Q: What surface does the antibody fragment cover on this halobacterial AbrB/MazE/SpoVT family DNA-binding domain protein?
Target: MTNRIKQSGNGLALQITKPARTAGLVEEDEEGNPKERADIRVFAFDGLLLLLDADRVDDDDVAELAATAARDTSSLHRVMDASIQIAGNGYQVQLPPAEDAGFRVGDQPACTTAPNMLVLATRDTERLASDLETIRHEQLVEANSGG
Starting binder: VH: QVQLVQSGAEVKKPGASVKVSCKASGYTFTRSGISWVRQAPGQGLEWMGVIYSIGVTEYAQKLQGRVTMTTDTSTSTAYMELRSLRSDDTAVYYCARGSFMKMDVWGQGTTVTVSS VL: DIQMTQSPSSLSASVGDRVTITCRASEDIYTYLSWYQQKPGKAPKLLIYAADSLHTGVPSRFSGSGSGTDFTLTISSLQPEDFATYYCQQYAYLVTFGQGTKLEIK

Folding the sequences together gives this model.
């Protein structure tokens, strides 16, 4: 699901309701009410934002994902922490580094998910987003086999 | 029983450098970043920067060019080196596990005194 | 740089009092604010992150609120061990601490 990036204060925000559920970044009770929301680490690259659950993705897995993105984009502008906010019946995230990555108000980034991960991409970085998805799934297979 | 244990107090002259160590135990060192925060006598907290085990750093703008943060994952130890010391660098230097949002475990602090 | 201004700089209160400390950011920092407690000669301790999320092991008498530029730390019923200096800290644009609020026994 692709929503438009909007202005929020001096920064940018994006509604991420469906991808946050799909990636397991939010937990809801049996009635669909919000229960838990992941603490998010954000990496900003040219044309790509990598959002990872800070508590569930090990640093070694983070290193592989971030290094792949840094190599393919030849960039890393900023690392920060963010929170998922409840917004009406859904979820949003405020992403100050989105401008560093080249995103603007009104853009509709491609949104790719994997467990504990969300990737926002432009047309130029959609293949990288797909590669990161594959890598994340491979990391989970390796974790289950005991490495 | 996560612990961060820092190196001992240092007395330095202006123009010298200091390197403070921070040894982590009780958790997987590579799972979290290490932040550095200092506190001058009678003053508030001042963030210096953060290093992640993947080698990524962010430094406070005013310290850019004078500070270097590194890690040695084989010994679970983080280091902060501050160069070209001035008297206003006199402070207690803390390391903390975590980064921006949650610096959740802190070392005991290392007093660095810079005086002629 | 984001400036963080705490109010008051110090205050005196009695055990059992409700205490409110405020923190103002010079720019919108959303909910990206944490609160720390520091006792003399000790390292800071994390109390609250993301404006209102209580860190594990912190007593429920501590609470945080706010978004945007104005934030509040509340202690609902002050205990003897709560006399300390309190710092807010933003993380929307690197990290900046407030100047601190010293809470003393009346």
């Amino acid at each position: 699901m692709t929503n438009r990036i909007k202005q929020s204060g001096n920064g940018l925000a994006l509604q991420i309701t469906k991808p946050a559920r799909t990636a397991g970044l939010v937990e809801e009770d049996e009635e669909g009410n919000p229960k838990e929301r992941a603490d998010i680490r954000v990496f900003a690259f040219d044309g790509l934002l990598l959002l990872l659950d800070a508590d569930r993705v090990d640093d070694d897995d983070v290193a592989e994902l971030a290094a792949t993105a840094a190599r393919d984009t030849s960039s890393l502008h900023r690392v920060m922490d963010a929170s998922i906010q409840i917004a009406g019946n859904g979820y949003q995230v405020q992403l100050p580094p989105a401008e560093d990555a080249g995103f603007r108000v009104g853009d509709q980034p491609a949104c790719t998910t994997a467990p504990n991960m969300l990737v926002l991409a432009t047309r130029d970085t959609e293949r990288l987003a797909s590669d990161l998805e594959t890598i994340r799934h491979e990391q989970l297979v390796e974790a289950n086999s005991g490495g | 029983q996560v612990q961060l244990v820092q190196s001992g107090a240092e007395v330095k002259k202006p123009g010298a450098s200091v390197k403070v160590s921070c040894k982590a135990s009780g958790y997987t060192f590579t799972r979290s970043g290490i932040s550095w925060v200092r506190q001058a006598p009678g003053q508030g907290l001042e963030w210096m920067g953060v290093i992640y085990s993947i080698g990524v750093t962010e430094y406070a703008q005013k310290l850019q060019g004078r500070v270097t943060m590194t890690t040695d994952t084989s010994t679970s130890t983080a280091y902060m080196e501050l160069r070209s010391l001035r008297s206003d660098d006199t402070a207690v230097y803390y390391c903390a596990r975590g980064s921006f949002m949650k610096m959740d475990v802190w070392g005991q602090g290392t007093t660095v005194t810079v005086s002629s | 740089d984001i400036q963080m201004t705490q109010s008051p700089s110090s205050l005196s209160a009695s055990v059992g009092d409700r205490v409110t400390i405020t923190c103002r950011a010079s720019e919108d920092i959303y909910t990206y604010l944490s609160w720390y407690q520091q006792k003399p000669g000790k390292a800071p301790k994390l109390l609250i992150y993301a404006a209102d999320s209580l860190h594990t092991g912190v007593p429920s008498r501590f609470s945080g609120s706010g978004s945007g530029t104005d934030f509040t730390l509340t202690i609902s019923s002050l205990q003897p061990e709560d006399f300390a200096t309190y710092y807010c800290q933003q993380y929307a644009y690197l990290v900046t601490f407030g100047q601190g609020t010293k809470l003393e026994i009346k």

A: It covers several strands and neighbouring loops and helices, including the target's stretch from Leu76 to Ser83. Numbering is sequential along each chain. All structures and outcomes here are computed predictions and may not reflect real binding. Each mutant is compared with the parent, the best design so far.

Q: Light-chain Tyr93, in CDR-L3, rests against the target's Pro96. Evaluate Tyr93Arg: better binder, worse binder, or equivalent?

A: A far worse binder, by prediction. The complex cannot be placed reliably. A flexible, charged side chain probably suits proline less than a flat ring does.

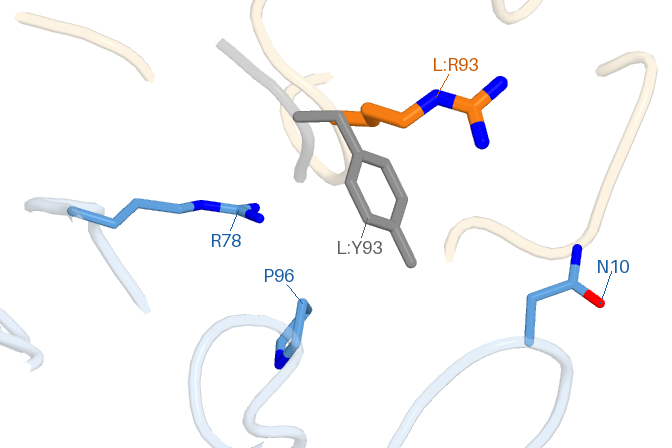
Light-chain Tyr93Arg near target Asn10, Arg78 and Pro96, with the old side chain gray, the new orange and the target blue. Throughout, dashed lines are the polar contacts of just the one model drawn; some don't hold up in repeat predictions, and the text doesn't count them.

Q: Heavy-chain Ser32 has no consistent contact, while light-chain Tyr49 and Ala50 graze target Asp39 and Ser83, respectively. Do Ser32Glu, Tyr49Phe and Ala50Gly together favour binding or disfavour it?

A: They are predicted to disfavour it, and the binding arrangement becomes uncertain. Glutamate might be repelled by the target's nearby Asp59, but the substitutions' effects cannot be separated.

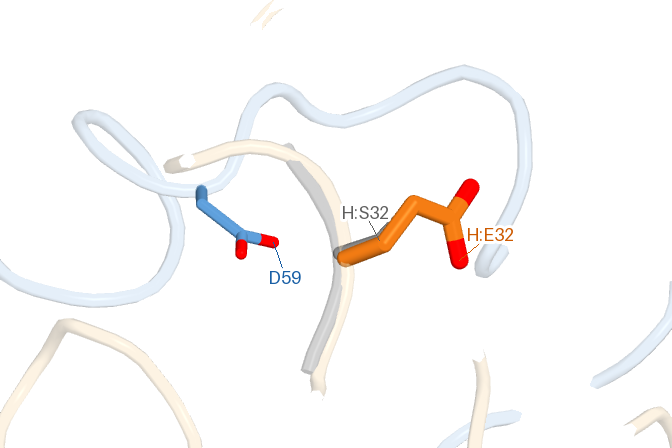
Heavy-chain Ser32Glu beside target Asp59.

Q: Does light-chain Tyr49Gly alone, at that framework position brushing target Asp39, weaken the interaction?

A: Yes, it weakens the modelled interaction. Glycine makes no lasting contact. Light-chain Tyr32 gains a hydrogen bond to target Ser83's backbone but leaves Pro96, and heavy-chain Met101 leaves target Ala82. The ring may brace neighbouring loops.

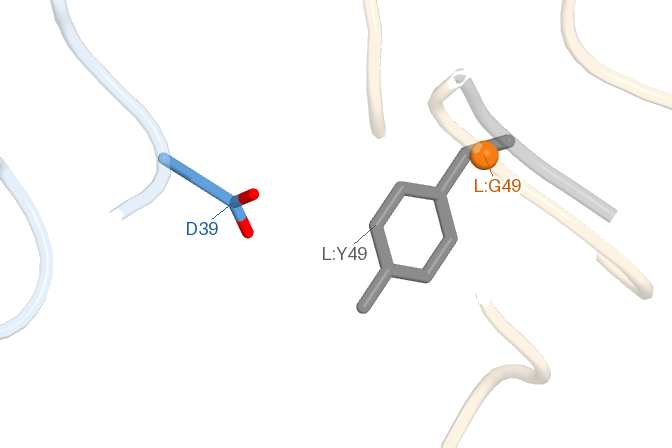
Light-chain Tyr49Gly beside target Asp39.

Q: Light-chain Tyr32, in CDR-L1, nestles against target Met80, Ala82, Ser83 and Pro96 and hydrogen-bonds to Gln94's backbone. Is Tyr32Phe better, worse or equivalent?

A: Far worse in the prediction, with no dependable docking. Only the hydroxyl is removed, which suggests its hydrogen bond anchors this ring.

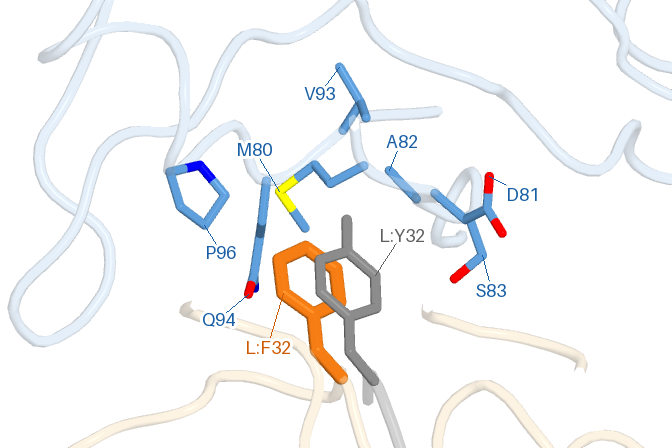
Light-chain Tyr32Phe among target Met80, Ala82, Ser83, Gln94 and Pro96.

Q: Combine light-chain Tyr32Leu and Tyr93Trp, replacing rings that meet target Pro96, with Ser32Tyr at the heavy-chain position lacking regular contact. Is binding favoured or disfavoured?

A: Strongly disfavoured, as computed, leaving the new contacts unknown. Leucine also lacks the hydroxyl, which might be enough, though either bulkier replacement could contribute.

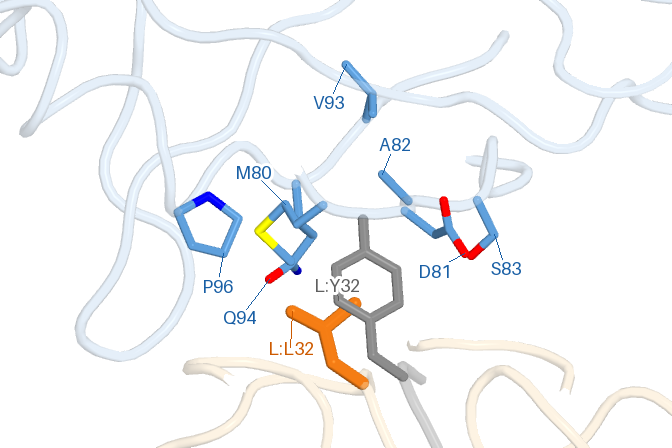
Light-chain Tyr32Leu among target Met80, Ala82, Ser83, Gln94 and Pro96.

Q: Light-chain Asp28, in CDR-L1, lies against target Gly9. Does Asp28Arg weaken the interaction?

A: Yes, the predicted interaction weakens greatly, and no convincing complex emerges. A long side chain may fit this target loop poorly, but the original contact does little to explain so large an effect.

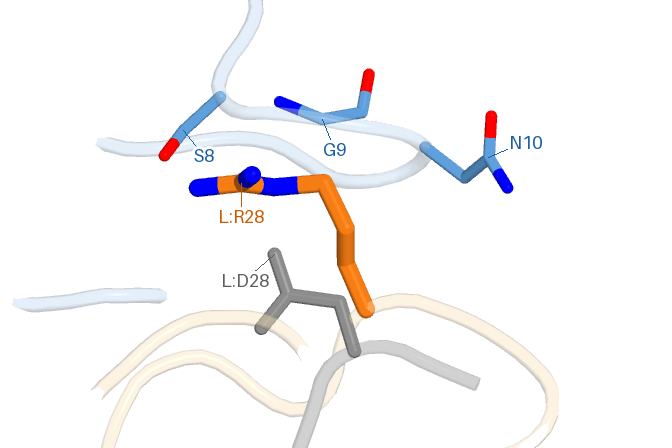
Light-chain Asp28Arg beside target Ser8, Gly9 and Asn10.

Q: Light-chain Tyr91, in CDR-L3, only skims target Met80, Asp81 and Ser83. How does Tyr91Arg rate: better, worse or equivalent?

A: It is expected to bind far worse, and its placement is unreliable. Although arginine could in principle pair with target Asp81, the ring may be needed to shape the binder's surface.

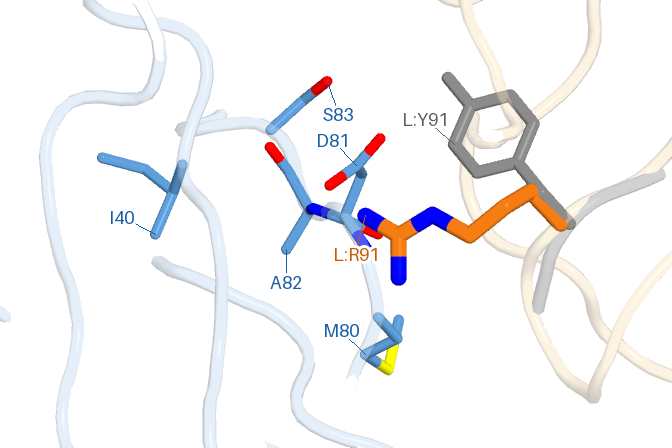
Light-chain Tyr91Arg near target Met80, Asp81 and Ser83.

Q: Between those tyrosines, light-chain Ala92 lightly touches target Arg78 and Pro96. Do light-chain Tyr91Phe, Ala92Val and Tyr93Gln together favour binding?

A: They disfavour predicted binding. Val92's backbone hydrogen-bonds to target Arg78, but Phe91 merely skims Met80 and Asp81, and Gln93 grazes Arg78 instead of covering Pro96. Light-chain Tyr32 also loses target Pro96, and heavy-chain Met101 loses Ala82. Lost packing may outweigh the new bond, with no single substitution identifiable as the cause.

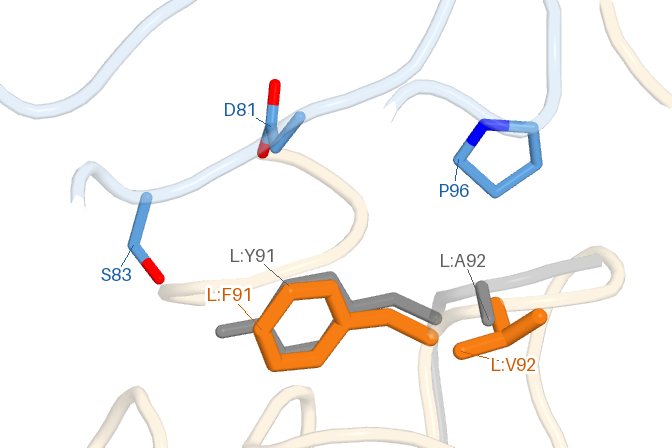
Light-chain Ala92Val and Tyr91Phe near target Asp81, Ser83 and Pro96.

Q: Light-chain Thr31, in CDR-L1, sits loosely by target Ser83, Gln85 and Gln94. Does Thr31Met weaken the interaction?

A: No, the computed interaction is essentially unaffected. Methionine settles against target Ser83 and Gln85, and light-chain Tyr93 gains contact with target Arg78. Covering polar residues with a greasy side chain probably earns little, and the parent stays.

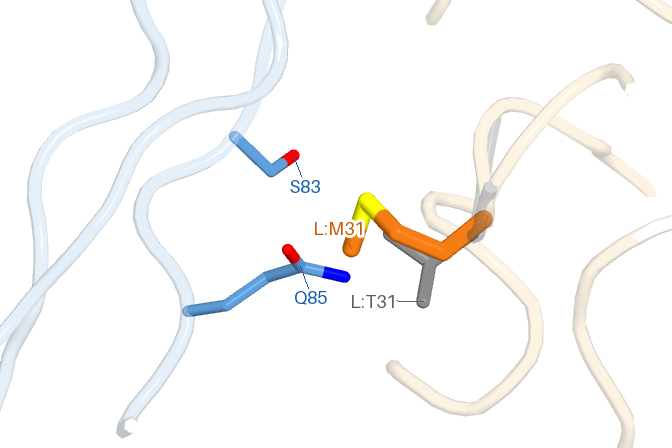
Light-chain Thr31Met beside target Ser83 and Gln85.

Q: Heavy-chain Met101, in CDR-H3, lies along target Asp81 and Ala82, its backbone hydrogen-bonding to Asp81. Evaluate Met101Ile: better, worse or equivalent?

A: Far worse, according to the model, which finds no trustworthy arrangement. Isoleucine branches close to the backbone and may disturb that bond where slender methionine fits.

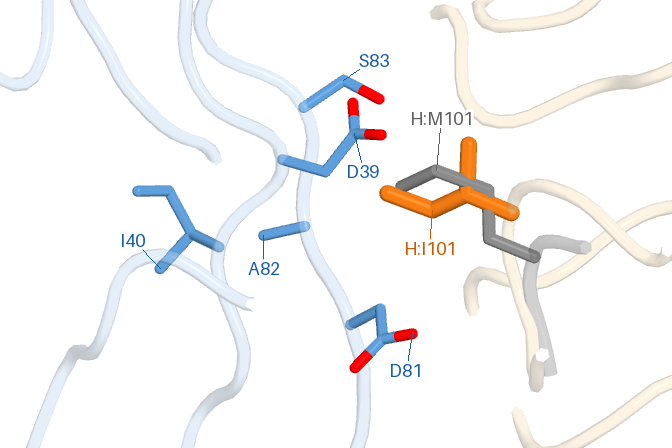
Heavy-chain Met101Ile near target Asp39, Asp81 and Ala82.

Q: Heavy-chain Phe29, in CDR-H1, has no persistent target contact. Does Phe29Pro favour binding or disfavour it?

A: It favours predicted binding, and this mutant becomes the parent. Proline makes no stable contact either, while heavy-chain Ser99 loses its hydrogen bond to target Asp81 and heavy-chain Phe100 leaves target Val79 and Met80. The contacts do not explain the gain; proline may reshape or stiffen the loop.

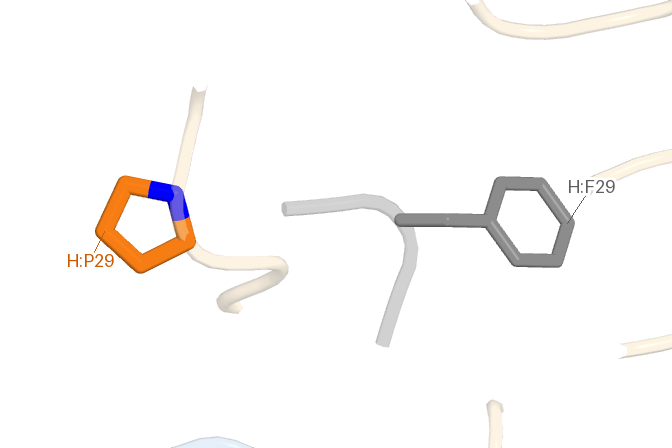
Heavy-chain Phe29Pro, with no target residue close enough to draw.

Q: In this parent, heavy-chain Ser32 brushes target Arg41 and Asp59. Light-chain Tyr30 covers target Gln94, Leu95 and Pro96, hydrogen-bonding to Leu95's backbone. Light-chain Tyr32 meets target Ala82 and Ser83 and bonds to Gln94's backbone. Do heavy-chain Ser32Gln plus light-chain Tyr30Met and Tyr32Phe weaken the interaction?

A: Yes, sharply in the prediction, and the docking becomes doubtful. Both tyrosine hydroxyls disappear. Tyr32Phe was damaging alone, so the other substitutions cannot be judged here.

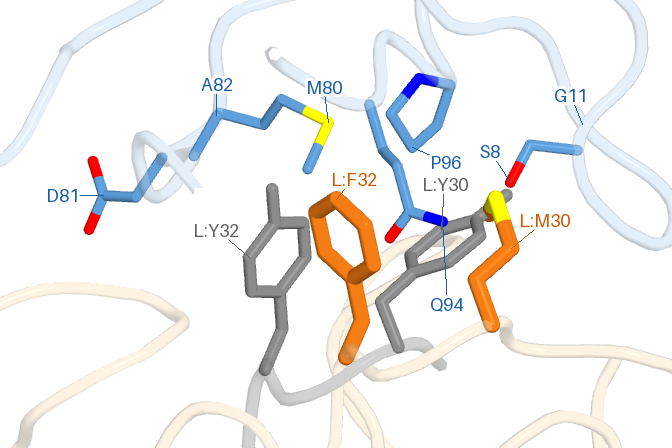
Light-chain Tyr32Phe and Tyr30Met near target Gly11, Ala82, Gln94 and Pro96.

Q: Heavy-chain Val56, in CDR-H2, contacts target Leu76. Is Val56Tyr a better, worse or equivalent binder?

A: A better binder, as modelled, and the next parent. Tyrosine keeps target Leu76 and reaches Arg78 and Val79. Its broad ring probably covers strand surface beyond valine's reach.

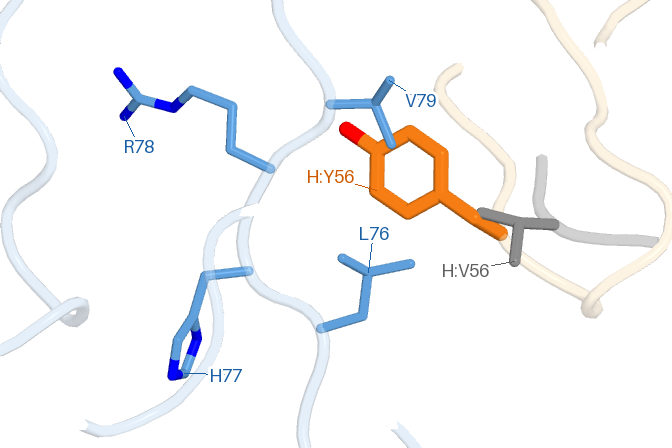
Heavy-chain Val56Tyr beside target Leu76, His77, Arg78 and Val79.

Q: Heavy-chain Arg31 now lies against target Asp59 and forms a salt bridge with Asp60. Heavy-chain Phe100's backbone hydrogen-bonds to target Asp81, and light-chain Ala92 grazes target Pro96. Do Arg31Asn, Phe100Lys and Ala92Val together favour binding or disfavour it?

A: They are predicted to favour it, and all carry forward. Asn31 hydrogen-bonds to target Arg41 and Asp55, touches Ala54, and bonds through its backbone to Asp59. Lys100 keeps the Asp81 bond and adds one to target Val79's backbone, while Val92's backbone bonds to target Arg78.

Heavy-chain Pro29 and Tyr56 also gain bonds to the backbones of target Asp59 and His77, respectively. Besides Arg31's salt bridge, the losses are heavy-chain Lys102's bridge to target Asp55, Met101's contact with target Ala82, and light-chain Tyr93's with target Pro96. The wider hydrogen-bond network may compensate, though no substitution can be credited alone.

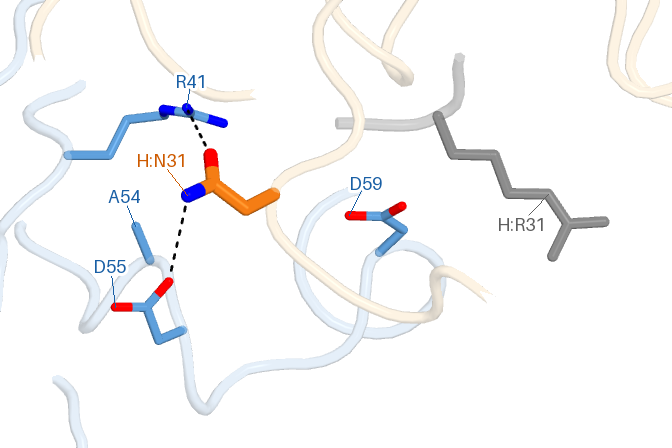
Heavy-chain Arg31Asn among target Arg41, Ala54, Asp55 and Asp59.

Q: Which design is best overall?

A: That last mutant, carrying heavy-chain Phe29Pro, Arg31Asn, Val56Tyr and Phe100Lys with light-chain Ala92Val. It is predicted to bind far better than the start, with a confidently modelled interface.
Final binder: VH: QVQLVQSGAEVKKPGASVKVSCKASGYTPTNSGISWVRQAPGQGLEWMGVIYSIGYTEYAQKLQGRVTMTTDTSTSTAYMELRSLRSDDTAVYYCARGSKMKMDVWGQGTTVTVSS VL: DIQMTQSPSSLSASVGDRVTITCRASEDIYTYLSWYQQKPGKAPKLLIYAADSLHTGVPSRFSGSGSGTDFTLTISSLQPEDFATYYCQQYVYLVTFGQGTKLEIK

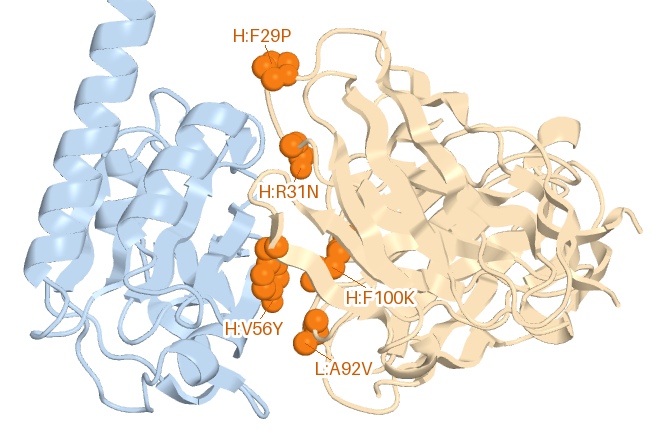
The final complex, target pale blue and binder pale orange, with substituted side chains as orange spheres.

Q: What does this target want from a binder?

A: The predictions favour light-chain Tyr32, with its hydroxyl reaching target Gln94's backbone, unbranched heavy-chain Met101 at target Asp81, and a broad ring at heavy-chain 56 over target Leu76 to Val79. They also favour heavy-chain Pro29 and, as a set, polar heavy-chain Asn31 and Lys100 with light-chain Val92. Heavy-chain Tyr52, Ile54 and Lys102 and light-chain Tyr30 supply further contacts, though none is tested alone.

They argue against arginine at light-chain 28, 91 or 93, glycine at light-chain 49, isoleucine at heavy-chain 101, and removing the hydroxyl of light-chain Tyr32. Larger residues at heavy-chain 32 are suspect, but appear only in combinations.